# Designing a minibinder for a fission yeast sulfurtransferase

The target is the probable 3-mercaptopyruvate sulfurtransferase (tum1) of *Schizosaccharomyces pombe*.

Target sequence: MFSVGKKISFILPIKGVLQKLKDNAQKTVLLDATWYLPTDTKNGKKEYLESRLPGAQYFDIDEAKDHKNPLPHMLPPADEFASYVGKLGIDRNTNVIIYDRKGFFSSPRVFWTFKVFGHEHVFLFPNAFNAWKTEGLELETGEPRTPKPVVYEGAKLNKDLVASFDDIVKVIESPDAAGVHIVDARAHERFLGNVPESRPGLASGHIPTSINIPFTETTAAGITAPKPEEDLEKVFSSHGLTDKSVPIITSCGSGVTASVLFAALKECGFKDVRVYDESWSGYGKRANEDSSLLATGP

Starting binder sequence: DKYVRIRISGVDPELLRKFAEEVQRIAEKYGVKVEIYVDGDTIEITLRGLSEDTAEWLILELRFLAYELGIKVEVEFRKE

Modelled complex:
Amino acid sequence: MFSVGKKISFILPIKGVLQKLKDNAQKTVLLDATWYLPTDTKNGKKEYLESRLPGAQYFDIDEAKDHKNPLPHMLPPADEFASYVGKLGIDRNTNVIIYDRKGFFSSPRVFWTFKVFGHEHVFLFPNAFNAWKTEGLELETGEPRTPKPVVYEGAKLNKDLVASFDDIVKVIESPDAAGVHIVDARAHERFLGNVPESRPGLASGHIPTSINIPFTETTAAGITAPKPEEDLEKVFSSHGLTDKSVPIITSCGSGVTASVLFAALKECGFKDVRVYDESWSGYGKRANEDSSLLATGP
Amino acid sequence: DKYVRIRISGVDPELLRKFAEEVQRIAEKYGVKVEIYVDGDTIEITLRGLSEDTAEWLILELRFLAYELGIKVEVEFRKE
């Protein structure tokens, strides 16, 4: 039985999005967070420049990162996050509604990023382009609007939403005492260690004690939206995740699809969810050098 | 009829074999028909018998698998 507390969903249907866009009392900014794998022929920034939801700004996951860290997509420093979003016209009181063209793929990473830096007025709009067109609404074309820059104050990393390598080590060294589930969003064959990693120097396998929930188990076919909450609960319970108070750390290859699981778990009311930002890109290198960090198989 | 087509060339044969094996496991899971054609140094994999929603999901999974293996692929979706 769920708790009596009222759940407020951060996943908005189109009517909720339109209501926030029409509200003159509080500024709302749409963010296009479209990102494709490096092997994809599509480019999110290029598509944004051709068309977008009216007034949307582009959030570039590959630009808003820690440029001094060789690992992919690592969180930027708090002051660089603040500067980046301030140039998009976003201050601490701005409603931020995030979509991506695939529906529910890269937008959860940006959602998590805002949450990490203490931005509470942040929402996801899955299936945005299809929903927009179904409502008979037109896209914006031509030159994107240049927002008036603002100062973003008070960006500070919330350690309760981010897991470090040291956090992972504590879990695997004392799994019963830690009481933490590590959940791997990667494809099953990568988790098992049955395929080589594409990046050199990475071990094939997974973090000891972790369980595998490929992120596509939490999405509708074609990744256009998350599954309904009742179906998400079945996915998680089938993997032994039933106690909403137990801490969870999500991981993947580089932190993008781990954020899909983060959003799905939070939607189901899991209270303590963190993303391991390094994911396999950092961990797999260490595990290649230290076999006590590596597990393979089921 | 709808199909997804993947073309791959210039790839280490061991990686190509592992990619094709995973594609077949995915196809079996969803009841999708797989056809594999080899033409010189190019392999072409065609997935048939799928809905548009299934095709979008499969294309993402295939691109993700290709990225993880370091394989560049050309992916095409068509309605006949």

All structures and changes in binding described here come from prediction, not measurement.

## 1. Mutant K18Y/E22L

Q: What follows when K18Y/E22L removes two charges from the binder's first helix?

A: Predicted affinity stays equally poor, so the starting design remains the incumbent. Neither binder can be placed reliably on the target, leaving no contacts to compare.

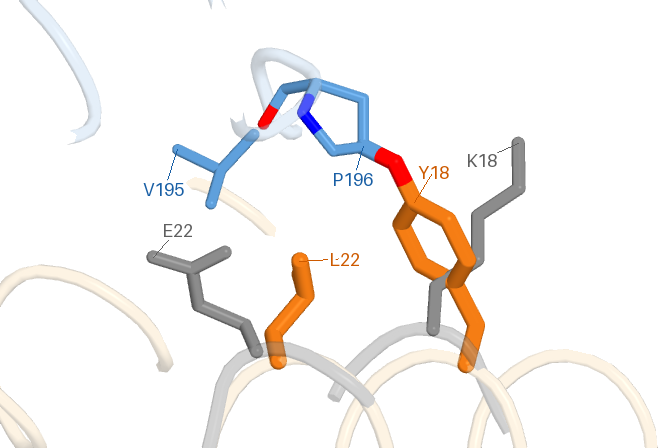
K18Y/E22L near target Val195 and Pro196, with the old binder overlaid on the new pose, old side chains in gray, new ones in orange and target residues in blue. Only one of the repeated predictions is pictured each time, with dashes for its possible hydrogen bonds; the text follows the consensus of the predictions, so the two can differ.

## 2. Mutant F64W

Q: F64W enlarges an aromatic ring in the binder's second helix. How does it fare?

A: Predicted binding is just as weak, and the replacement is dropped. Tryptophan offers more surface than phenylalanine, but alone it does not establish a dependable pose.

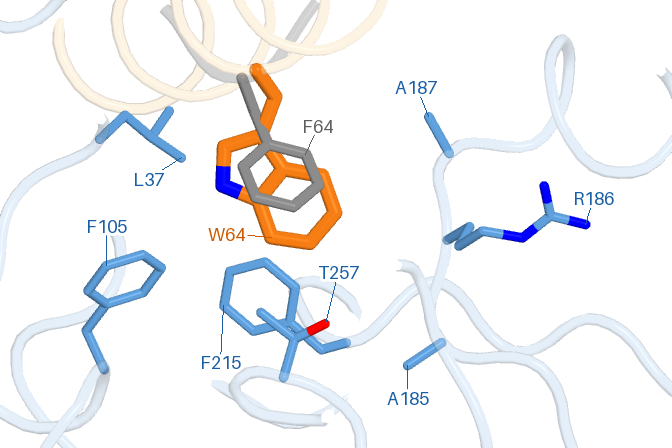
F64W among target residues including Leu37, Phe105, Ala187 and Phe215.

## 3. Mutant W57F

Q: What does W57F, which shrinks a ring on the same helix, do?

A: It leaves predicted affinity as low as before, and the incumbent stays. The binder's position remains uncertain with either ring.

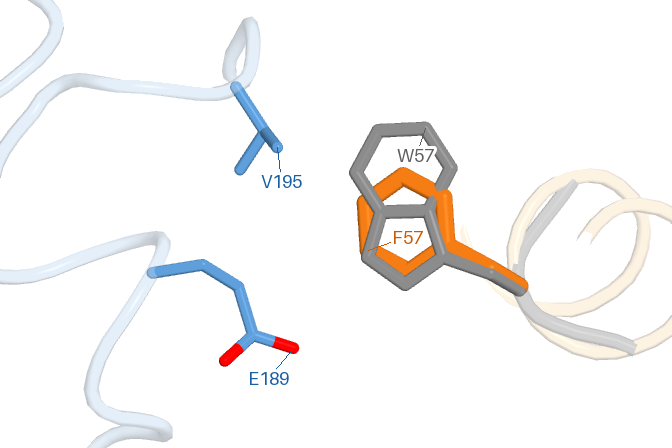
W57F near target Glu189 and Val195, with the old binder overlaid on the new pose.

## 4. Mutant L15I/K18M

Q: L15I/K18M introduces a leucine isomer and removes a positive charge in the binder's first helix. What happens?

A: Modelled binding is no better or worse, and neither replacement is kept. There is still no trustworthy interface to interpret.

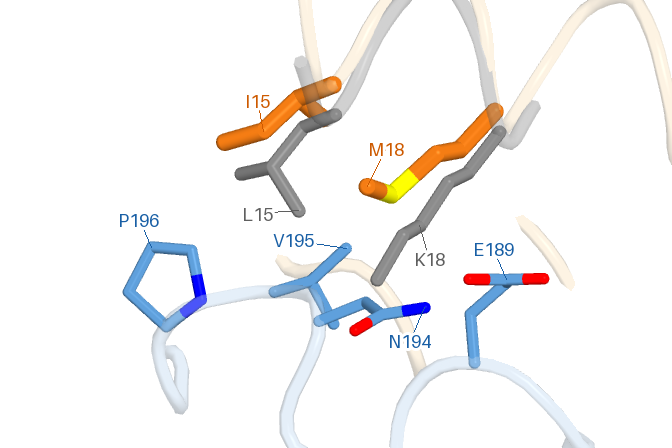
L15I/K18M near target Glu189, Asn194 and Val195, with the old binder overlaid on the new pose.

## 5. Mutant Q24I/L60F/F64W

Q: Q24I/L60F/F64W adds hydrophobic surface to both binder helices. What is the effect?

A: Predicted affinity increases, and this mutant becomes the incumbent. The pose remains uncertain, so contacts cannot explain the gain. F64W did nothing alone, which suggests that at least one other replacement is needed, whether or not the tryptophan contributes.

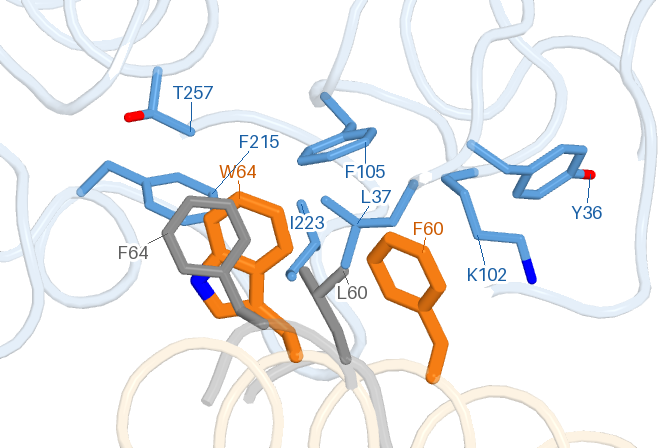
L60F/F64W among target residues including Tyr36, Leu37, Phe105 and Phe215.

## 6. Mutant K18R/Y30I/E68W

Q: K18R/Y30I/E68W keeps a positive charge, removes one ring and trades an acid for another ring. How does the binder respond?

A: Predicted affinity decreases, so the incumbent stands. Neither design has a reliable pose, and the loss cannot be assigned to any one replacement.

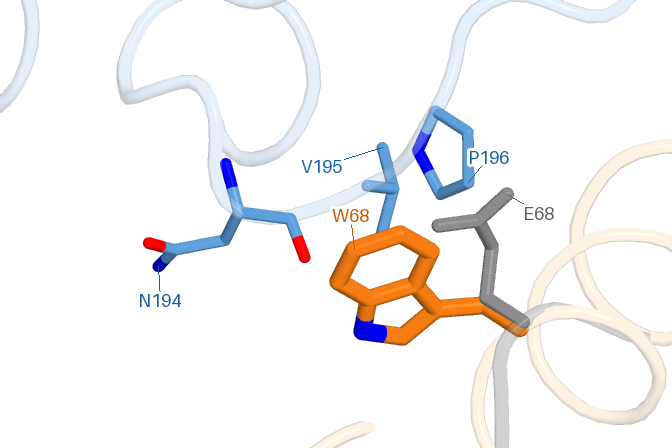
E68W near target Asn194, Val195 and Pro196, with the old binder overlaid on the new pose.

## 7. Mutant D12N/E61Y

Q: What comes of D12N/E61Y, which removes negative charges from a binder loop and the second helix?

A: Predicted affinity rises sharply, and both replacements are carried forward. The binder now has a well-defined pose, in which its Tyr61 rests against target Thr216 and its Asn12 grazes target Asn194. The ring's packing may help, as may the reduced negative charge, but neither replacement is tested alone.

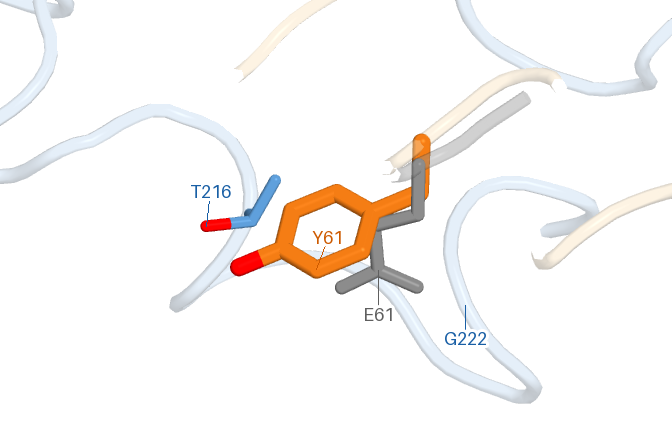
E61Y beside target Thr216 and Gly222.

## 8. Mutant N12D/E22R/Y61E

Q: N12D/E22R/Y61E restores those two acids and reverses a charge in the binder's first helix. What results?

A: Predicted affinity falls steeply, and the mutant is discarded. The defined pose disappears, and with it the contacts to target Thr216 and Asn194. Binder Glu22 has no consistent partner on the target in the incumbent, so the reversions are the likelier cause, although E22R may contribute.

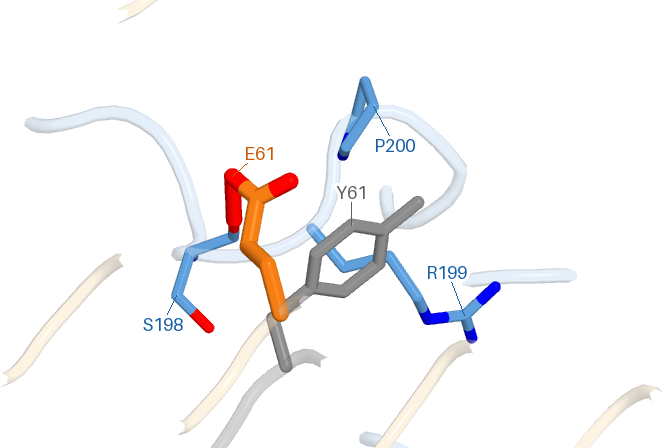
Y61E near target Ser198, Arg199 and Pro200, with the old binder overlaid on the new pose.

## 9. Mutant D53Y/L69M

Q: D53Y/L69M alters opposite ends of the binder's second helix. How does it compare?

A: Predicted affinity is about the same, and the incumbent stays. Binder Asp53 makes no lasting contact, whereas Tyr53 hydrogen-bonds to target Asn127 and lies against Asn127, Asn130 and Thr224. Binder Met69 meets target Glu189 as the leucine did. Elsewhere, binder Tyr30 gains packing and a backbone hydrogen bond with target Ala221, while binder Glu68 loses touch with target Arg186.

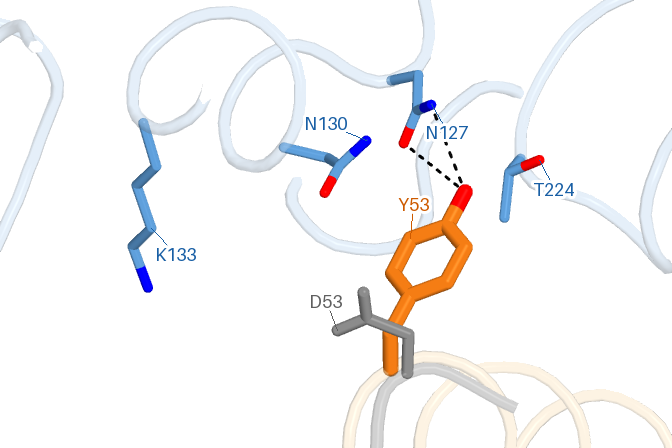
D53Y beside target Asn127, Asn130, Lys133 and Thr224.

## 10. Mutant D53Y

Q: What does D53Y do by itself?

A: Predicted binding hardly changes, and the replacement is not kept. Binder Tyr53 reaches the same three target residues, now hydrogen-bonding to both Asn127 and Thr224. Binder Tyr30 and Tyr61 gain contacts with target Gly222 and Ile223, but binder Trp57, Tyr67 and Glu68 part from target Ala221, Pro38 and Arg186, respectively. The gains and losses may cancel.

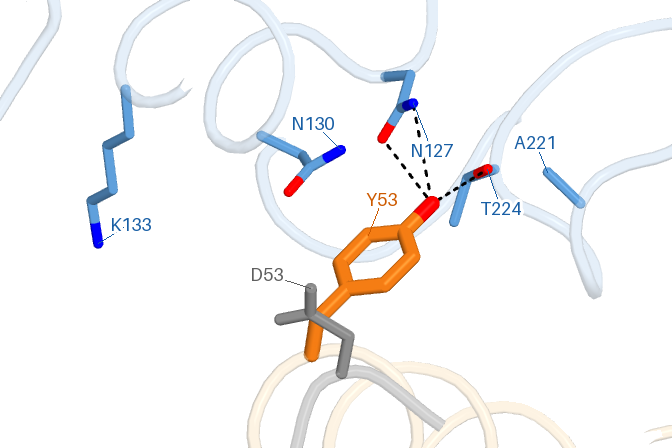
D53Y with target Asn127, Asn130, Lys133, Ala221 and Thr224.

## 11. Mutant T46V/D53Y

Q: T46V/D53Y pairs that tyrosine with a hydroxyl-to-methyl swap in the binder's third strand. What is the outcome?

A: Predicted affinity again holds roughly level, leaving the incumbent in place. Binder position 46 has no consistent target contact as threonine or valine. Binder Tyr53 repeats its contacts from the previous mutant, while binder Trp57 trades target Ala221 for Ile223.

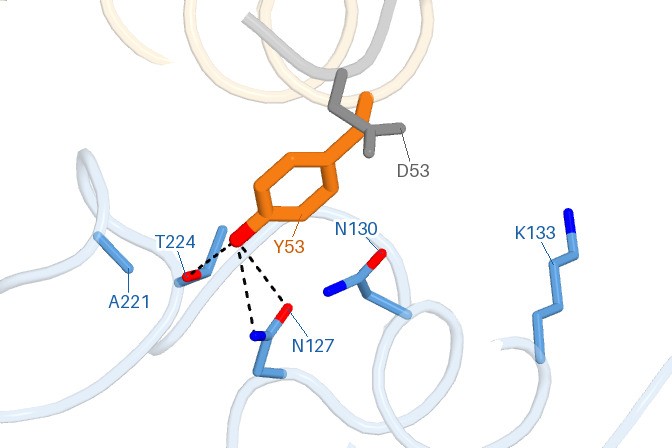
D53Y near target Asn127, Asn130, Lys133, Ala221 and Thr224.

## 12. Mutant T46V/L69M

Q: How does T46V/L69M fare, with binder Asp53 left as it is?

A: The modelled interface improves slightly, making this the new incumbent. The contacts do not explain why. Binder Val46 still has no regular target partner, and Met69 only brushes target Glu189 and Val195, where the leucine sat against Glu189. Binder Glu68 also loses its contact with target Arg186. Neither replacement made a clear difference alongside D53Y, so the small gain belongs to the pair.

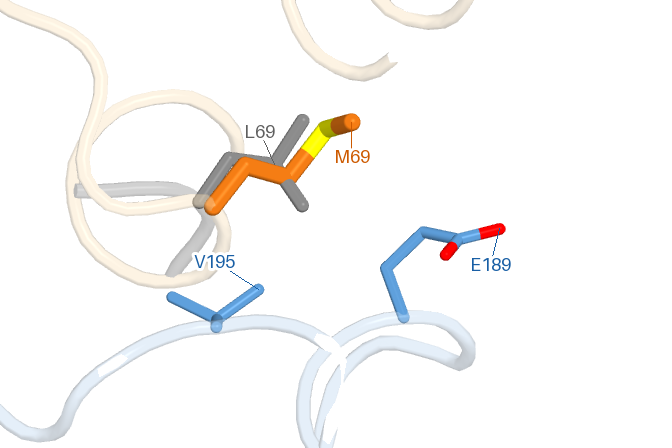
L69M beside target Glu189 and Val195.

## 13. Mutant F60D

Q: F60D exchanges a ring in the binder's second helix for a small acid. What follows?

A: Predicted affinity barely moves, and the incumbent keeps Phe60. That ring nestles among target Tyr36, Lys102, Phe105 and Ile223. The aspartate retains only Lys102 and Ile223, and sits near the like charge of target Asp40.

New contacts elsewhere may compensate. Binder Asp53 forms a salt bridge with target Lys133, binder Tyr30 hydrogen-bonds to the backbone of target Ala221, and binder Tyr61 meets target Gly222.

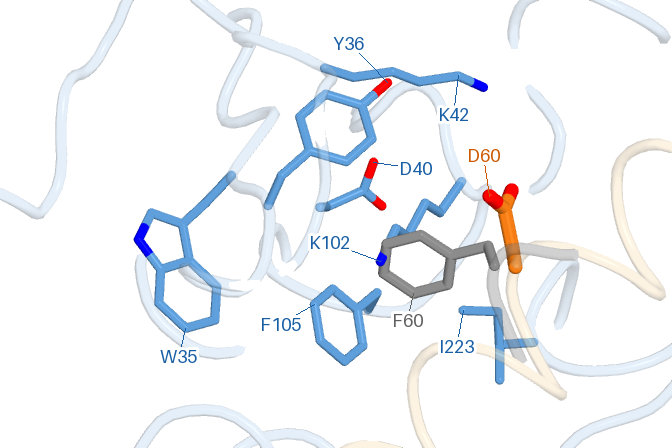
F60D among target residues including Tyr36, Asp40, Lys102, Phe105 and Ile223.

## 14. Mutant F60V/E68I

Q: F60V/E68I places two branched hydrophobic side chains in the binder's second helix. What is the effect?

A: The pair is predicted to diminish binding greatly, and the incumbent stays. No reliable pose survives. In the incumbent, binder Glu68 lies against target Ala187 and Arg190, hydrogen-bonding to the backbone of the first and forming a salt bridge with the second. Isoleucine can make neither bond.

Because F60D is tolerated and the mutant containing E68W also lost ground, removing the glutamate is the likelier cause. It is not isolated, however: valine gives up the ring's surface, and both new residues are beta-branched, which tends to suit helices less well.

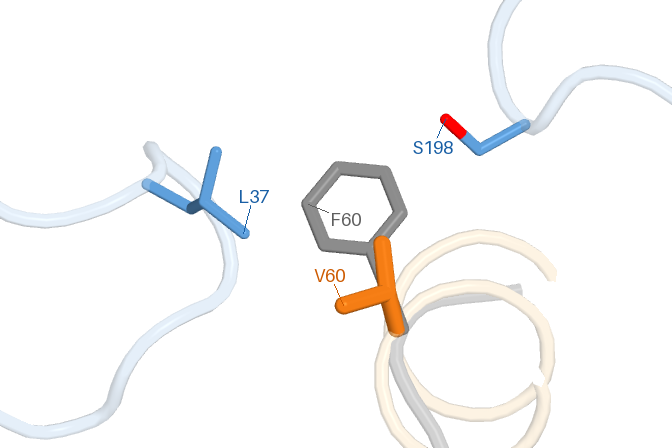
F60V near target Leu37 and Ser198, with the old binder overlaid on the new pose.

## What the predictions favor

The best design is mutant 12, which carries D12N/Q24I/T46V/L60F/E61Y/F64W/L69M. Its predicted binding is far stronger than that of the starting design, and its interface is modelled with confidence.

Final binder sequence: DKYVRIRISGVNPELLRKFAEEVIRIAEKYGVKVEIYVDGDTIEIVLRGLSEDTAEWLIFYLRWLAYEMGIKVEVEFRKE

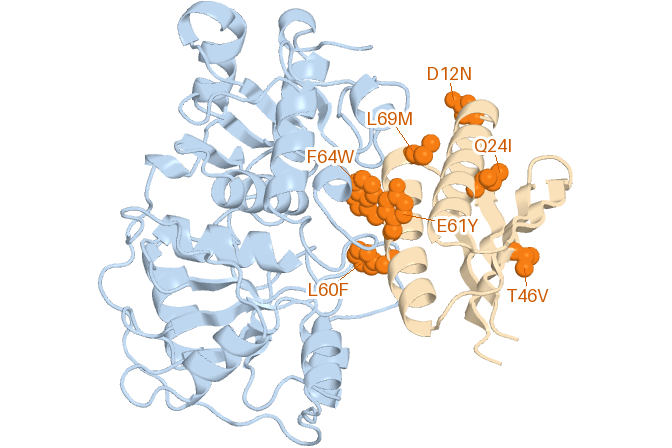
The whole final complex, with the target in pale blue, the binder in pale orange and side chains that differ from the start as orange spheres.

The predictions favor an aromatic face on the binder's second helix. Binder Trp57 covers target Ala221, Gly222 and Thr224, and binder Tyr61 meets target Thr216. Binder Trp64 fits among target Leu37, Ala187, Phe215 and Thr216, while binder Tyr67 lies against target Leu37 and Thr39. Binder Phe60 occupies the patch around target Tyr36 and Phe105, although aspartate does about as well there.

Complementary charges accompany this face: binder Glu68 pairs with target Arg190, and binder Lys18 with target Glu189. Hydrophobic binder Leu15 adds packing against target Glu189 and Val195.

The predictions argue against restoring acids at binder positions 12 and 61 together, and against a hydrophobic residue at 68, though both warnings rest on combined replacements. A tyrosine at binder position 53 adds contacts without raising predicted affinity, so this target appears to reward keeping the aromatic face and its charge pairs more than extending them.